User: The target is aspartate 1-decarboxylase: MTVLKSKLHNARVTHALKDYEGSVALSPELIKLGKFSMHEQVHLWNITQGTRLITYVMEYEGNEEGIICVNGAAAHKANPGDRIILATFAEINSQESKDWKPLIVIMNKNNTQKG

The starting minibinder, 71 residues long, is: SNYMDYEYYSKLSIEELKAERAEQLEMDKEGFQIGLKSMEDPELYREKFAKYRAQTKAEYEEVIEAKRAAQ

Computed backbone of the complex, before any changes:
């Protein structure tokens, strides 16, 4: 069965670059915080605009923290300043589902973890 | 209802929820101004933002009212 693995809740888009291959580039600490992997399929729910898209994770190559850069065709559905959820899913069996707890990260300003 | 993590926010006090609402509404205004500068259709973006803002207020009110009813 497919279940929620992890999400970064209430994150904010920092950049949108239309001339790049479709992806969402995240600073490395955000990838670690969400327990994402390079090239992992990620769902982007755009709370501000009420849209949804599916893309994949890439590492942001700069040194800045808190970066969420939406690239390529996805940049037409997400703007800098938009509030979003980044969610990943896992395939598990019925035995695993009994004790399954998704990772939920609530974001603060500057795309840091609350609390 | 649709975007708020009710499990997290239901654990906050009413005063904490009011503070979170104020901070989110202010940050969203700042984000909106950034998005307007890059939008090809700013009127559509304004309409989407207005719906988002109304939904945000409604979600906070829903949690606050539920907590008042439980007191």
């Amino acid at each position: 069965m497919t279940v929620l693995k992890s999400k970064l809740h209430n994150a904010r888009v920092t950049h949108a670059l239309k001339d790049y291959e479709g992806s969402v580039a995240l600073s490395p600490e955000l990838i670690k915080l969400g327990k994402f992997s390079m090239h992992e399929q990620v769902h982007l729910w755009n709370i501000t605009q009420g849209t949804r898209l599916i893309t994949y994770v890439m590492e942001y190559e700069g040194n800045e923290e808190g970066i969420i850069c939406v690239n390529g065709a996805a940049a037409h559905k997400a703007n800098p300043g938009d509030r979003i959820i980044l969610a990943t899913f896992a395939e598990i069996n019925s035995q695993e589902s009994k004790d399954w707890k998704p990772l939920i990260v609530i974001m603060n300003k500057n795309n840091t973890q609350k609390g | 209802s649709n975007y708020m993590d009710y499990e997290y926010y239901s654990k906050l006090s009413i005063e904490e929820l009011k503070a979170e609402r104020a901070e989110q509404l202010e940050m969203d205004k700042e984000g909106f101004q950034i998005g307007l500068k890059s939008m090809e259709d700013p009127e559509l973006y304004r309409e989407k933002f207005a719906k988002y803002r109304a939904q945000t207020k409604a979600e906070y009110e829903e949690v606050i009212e539920a907590k008042r009813a439980a007191q």

Where does it sit?

Model: It lies across strands and loops, including the target's basic K7, R12, R83, K109 and K114 and its loop stretches I47–Q49 and N79–P80. All structures and outcomes here are computed, so experiments could show something different. Each mutant is compared with the template, the best design so far. Residues belong to the binder unless marked as the target's.

User: What does K48→Y do in helix 3?

Model: It is predicted to be very damaging. K48 rests against target Q49, whereas the tyrosine mutant has no reliable bound position. A bulky ring may fit poorly beside this target loop.

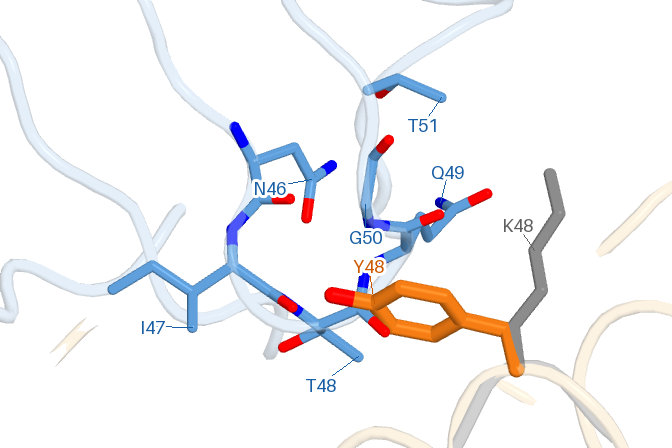
K48→Y overlaid on the template's pose near target N46–T51, with the old side chain gray, the new one orange and target residues blue. Here and below, any dashes link polar atoms that lie close in one sampled model; some don't hold up in repeat predictions, and the text doesn't count them.

User: What about Y9→L with G31→W?

Model: Predicted affinity is lower. Y9 in helix 1 only grazes target N10, I106 and K114, as G31 in helix 2 does target R12, P80 and G81. The mutant cannot be placed confidently. Tryptophan might crowd the interface, but either mutation could be responsible.

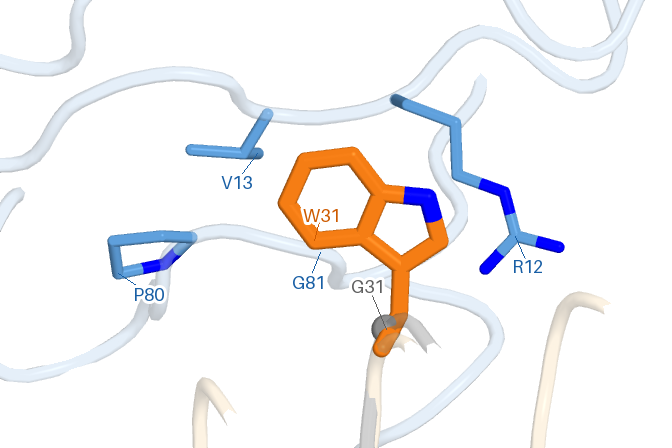
G31→W beside target R12, V13, P80 and G81.

User: And M27→D in helix 2?

Model: The modelled interaction gets much stronger, and this becomes the template. Methionine leans on target K109 and has a backbone hydrogen bond to target R12. Aspartate keeps that bond and adds salt bridges to target R12 and R83, while I34 gains contact with target G81. A negative charge probably suits this basic patch.

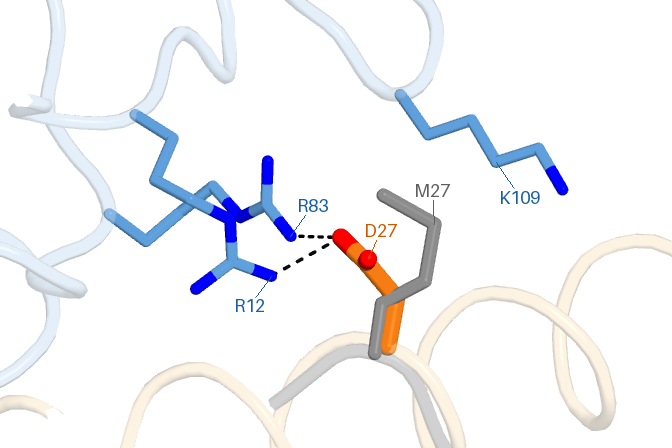
M27→D with target R12, R83 and K109.

User: Does Q33→R, in the same helix, change anything?

Model: Predicted affinity is about the same, so Q33 stays. Neither side chain makes a lasting contact with the target.

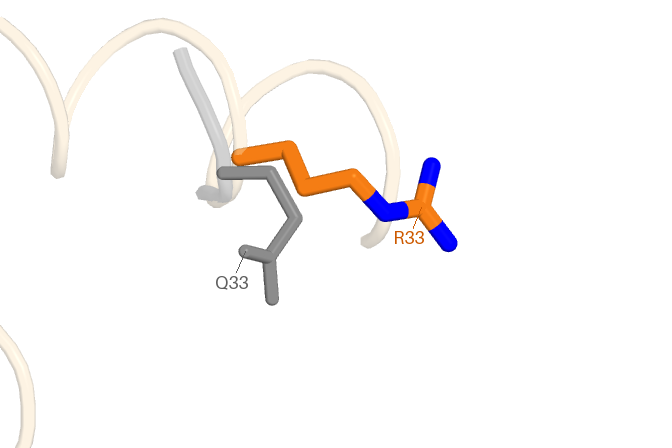
Q33→R, with no target residue near enough to draw.

User: How do D28→Y and Y45→S fare together?

Model: This mutant is predicted to bind far worse. In the template, D28 in helix 2 pairs with target R83, and Y45 in helix 3 lies against target T48 and Q49 while hydrogen-bonding to target D82. With both replaced, no dependable pose emerges, and their shares of the loss cannot be separated.

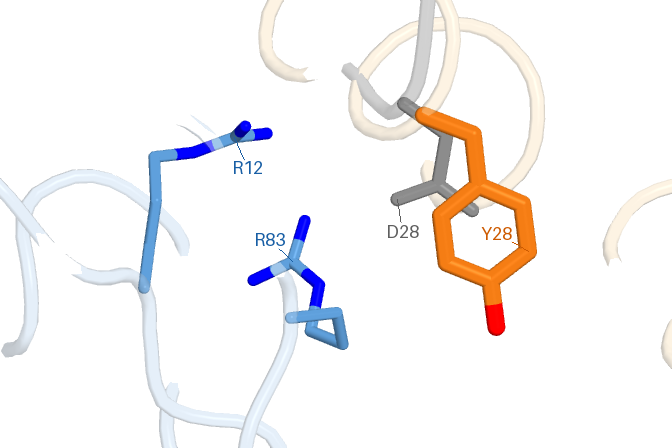
D28→Y overlaid on the template's pose, with target R12 and R83.

User: What happens with M39→A, in the loop after helix 2?

Model: It is predicted to be advantageous and is carried forward. Methionine presses against target N79, which alanine hardly reaches, but G35 gains a backbone hydrogen bond to that residue and E40 a hydrogen bond to target H76. The smaller side chain may let its neighbours settle closer.

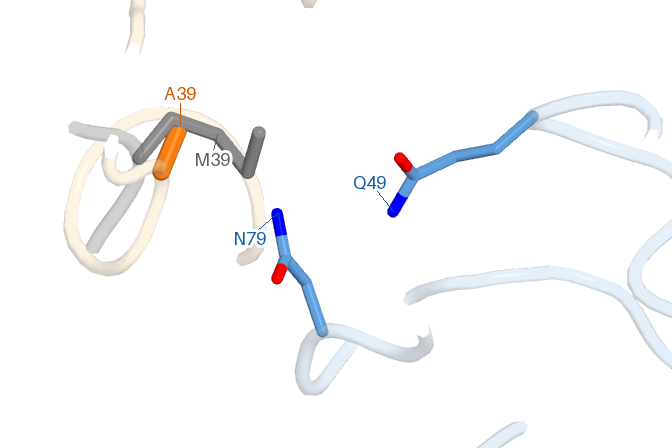
M39→A near target Q49 and N79.

User: And D5→F, in the N-terminal loop?

Model: It is predicted to be tolerated, without improving on the template. Aspartate forms a salt bridge with target K7 and touches target H9 and I106, while phenylalanine holds no steady contact. Y3 also loses its contacts, and Q24 gains a hydrogen bond to target N10. This loop may contribute little overall.

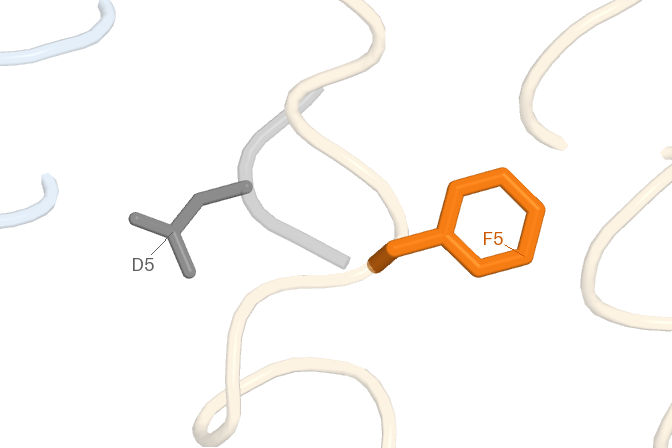
D5→F, with the template overlaid on the new pose and no target residue close enough to show.

User: What about Y3→A with Y52→A?

Model: Predicted affinity is much higher, and both join the template. A3 keeps tyrosine's backbone hydrogen bond to target H9 and its contact with target I47. In helix 3, Y52 touches target I47, T48 and R83, but A52 meets only target T48. Q24 now reaches target N10 and R83, and D27 gains a salt bridge to target K109 while losing the one to target R12. Y8 loses target K114, and G35 its bond to target N79. Less bulk may allow better seating, though neither mutation can be credited alone.

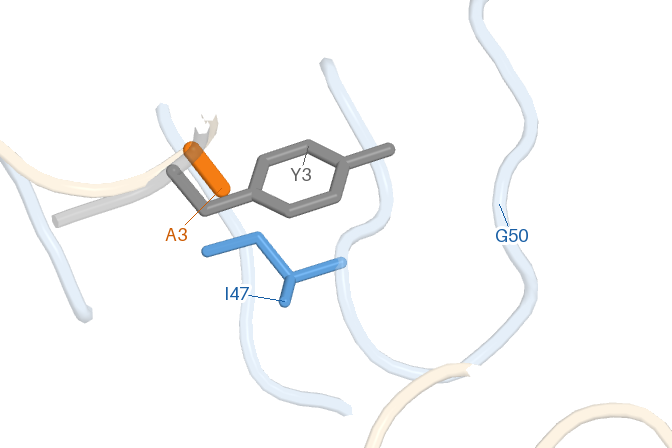
Y3→A beside target I47 and G50.

User: What does D28→W do?

Model: The modelled interaction gets much weaker. Salt bridges to target R12 and R83 give way to packing against target I47 and R83. Hydrogen bonds from Q24 to target N10 and from T56 to target R83 also disappear. Despite some new contacts elsewhere, a ring seems a poor substitute for a carboxylate beside these arginines.

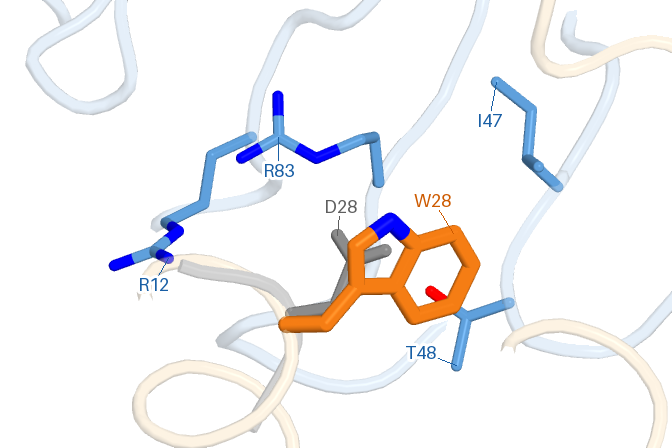
D28→W among target R12, I47, T48 and R83.

User: And K48→L?

Model: It is predicted to bind about as well, and K48 stays. Leucine rests on target Q49 just as lysine does. The charge therefore looks dispensable, and tyrosine's earlier result may reflect its shape.

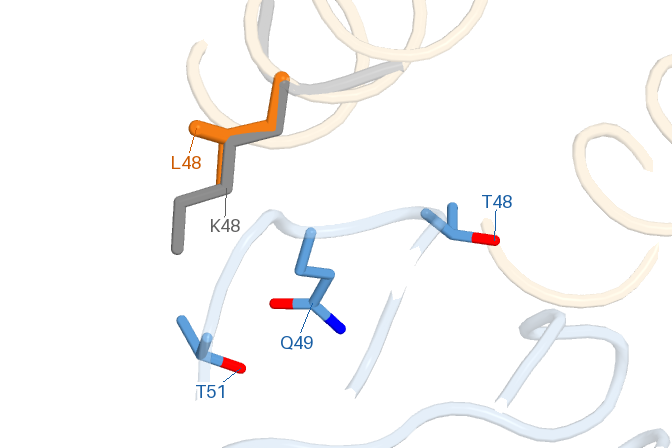
K48→L near target T48, Q49 and T51.

User: How about I34→N with G35→L, in helix 2?

Model: The pair is predicted to be severely damaging. I34 covers target P80 and G81, and the backbone of G35 hydrogen-bonds to that of target P80. The mutant has no trustworthy pose. Lost nonpolar contact, crowding where the backbones meet, or both could explain this.

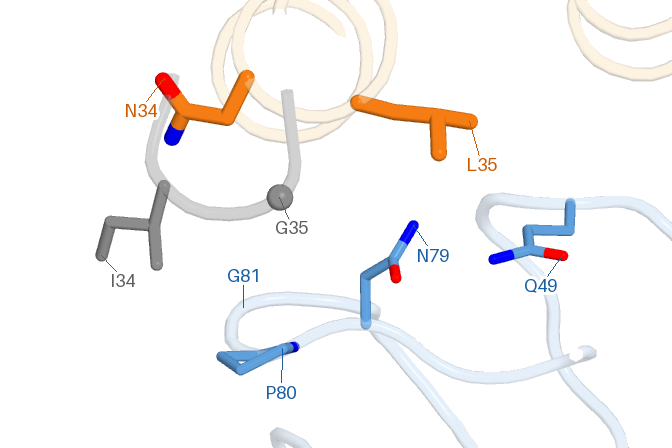
I34→N and G35→L with target Q49, N79, P80 and G81.

User: What comes of A3→L?

Model: Predicted affinity is essentially unchanged, so A3 remains. Leucine gives up alanine's backbone bond to target H9 and its contact with target I47, again suggesting that the N-terminal contacts are expendable.

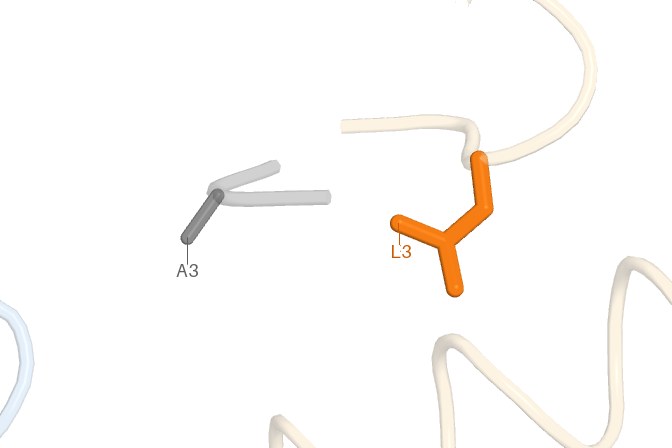
A3→L, with the template overlaid on the new pose and no target residue within drawing range.

User: And D27→E?

Model: It is predicted to be tolerated, with no gain to carry forward. Glutamate still touches target K109 but lacks aspartate's salt bridge to it. A negative charge near this patch may matter more than the exact pairing.

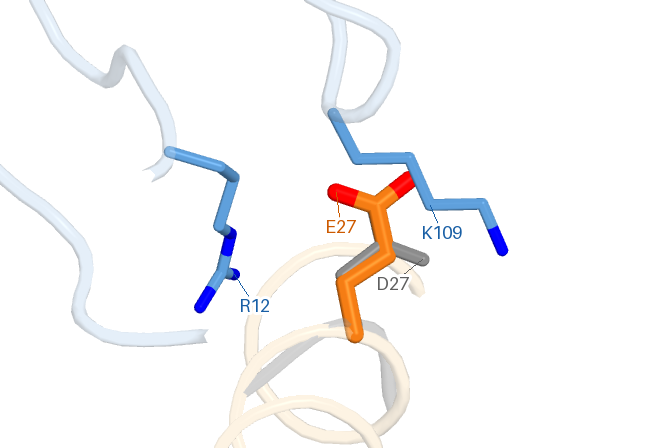
D27→E beside target R12 and K109.

User: What do Y8→M and I34→V do together?

Model: The mutant is predicted to bind much worse. Position 8 in helix 1 still touches target I106, and position 34 still touches target P80 and G81, so these contacts do not explain the drop. Elsewhere, D5 loses target H9 and I106 and Y9 loses its hydrogen bond to target N10, while F49 and R53 gain contacts in the target's I47–T48 stretch. Either mutation may shift the binder.

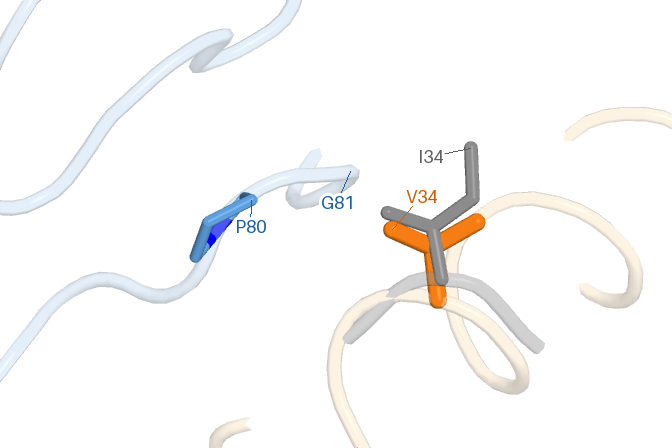
I34→V with target P80 and G81.

User: What about Y9→L with G35→V?

Model: Predicted affinity is far lower. Leucine cannot reproduce the tyrosine hydroxyl, the likely source of the bond to target N10, and valine adds bulk where G35 meets the backbone of target P80. The pose is too uncertain to tell which matters more.

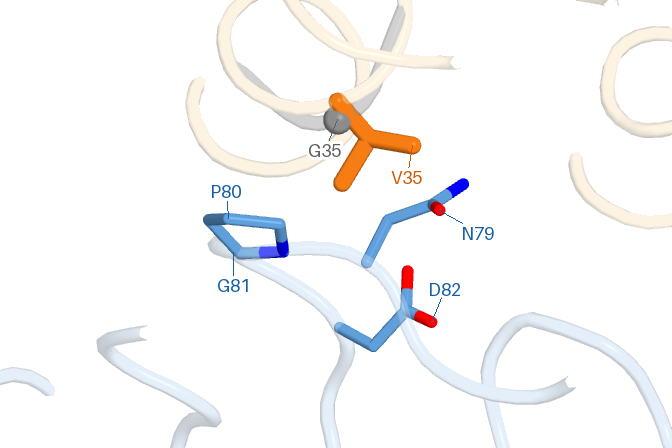
G35→V overlaid on the template's pose near target N79–D82.

User: And Y45→A by itself?

Model: The modelled interaction gets weaker. Tyrosine lies against target T48, Q49 and N79 and hydrogen-bonds to target D82, and alanine keeps none of this. A ring tipped with a hydroxyl seems suited to spanning these polar loops.

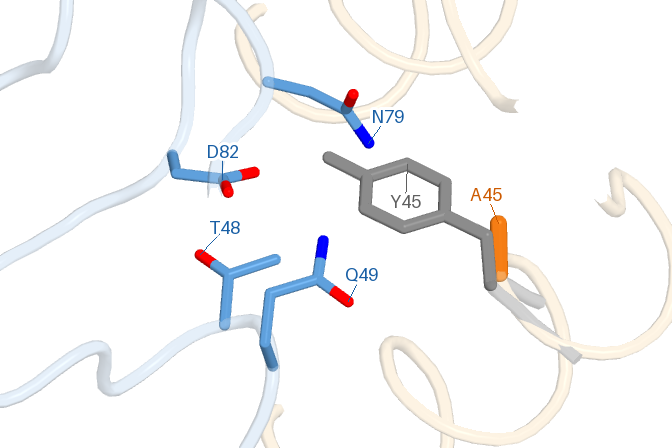
Y45→A with target T48, Q49, N79 and D82.

User: What does E40→R do, in the loop before helix 3?

Model: It is predicted to be neutral, and E40 stays. Glutamate pairs with target K18 and hydrogen-bonds to target H76, whereas arginine puts a like charge near that lysine. New contacts from G35 and S38 to target N79 may compensate.

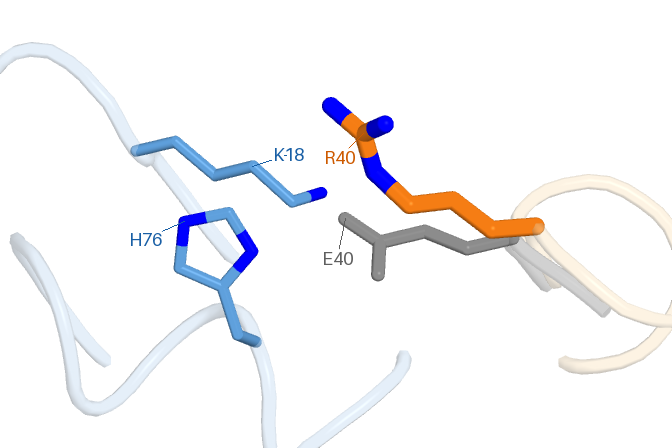
E40→R near target K18 and H76.

User: How does D28→Y fare with Y45→L?

Model: It is predicted to bind far worse. Y28 merely brushes target T48 and L45 target N79, replacing the salt bridges of D28 and the packing and hydrogen bond of Y45. D27 switches from target K109 to target R12 and R83, apparently without making up the loss. The single mutants suggest both positions could contribute.

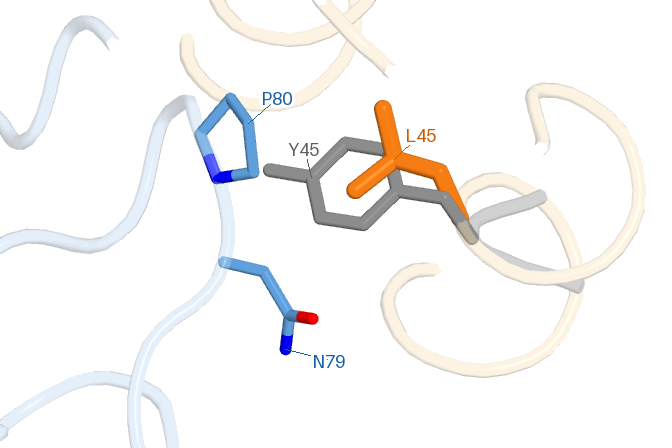
Y45→L near target N79 and P80, with the template overlaid on the new pose.

User: Which design comes out best?

Model: The one carrying Y3→A, M27→D, M39→A and Y52→A, which has a confidently modelled interface and is predicted to bind far better than the start: SNAMDYEYYSKLSIEELKAERAEQLEDDKEGFQIGLKSAEDPELYREKFAKARAQTKAEYEEVIEAKRAAQ

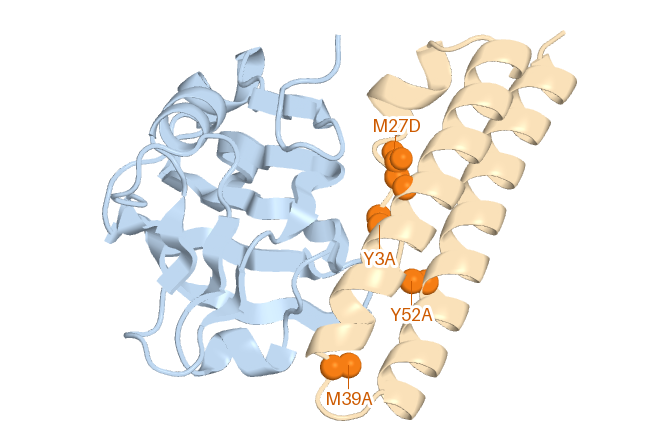
The final complex, with the target pale blue, the binder pale orange and side chains that differ from the start as orange spheres.

User: What does this target want from a binder?

Model: The predictions favor acidic side chains on helix 2 facing target R12, R83 and K109, especially aspartate at 28 and either aspartate or glutamate at 27. They favor tyrosine at 45, reaching target D82, and a small residue at 39. They also support I34 and G35 against target P80 and alanines at 3 and 52, although that evidence comes from paired mutations.

Positions 3, 5, 33 and 40 look permissive, and 48 accepts lysine or leucine. The predictions argue against aromatic rings at 28 or 48, against removing the ring at 45 and, less certainly, against adding bulk at G31 or G35.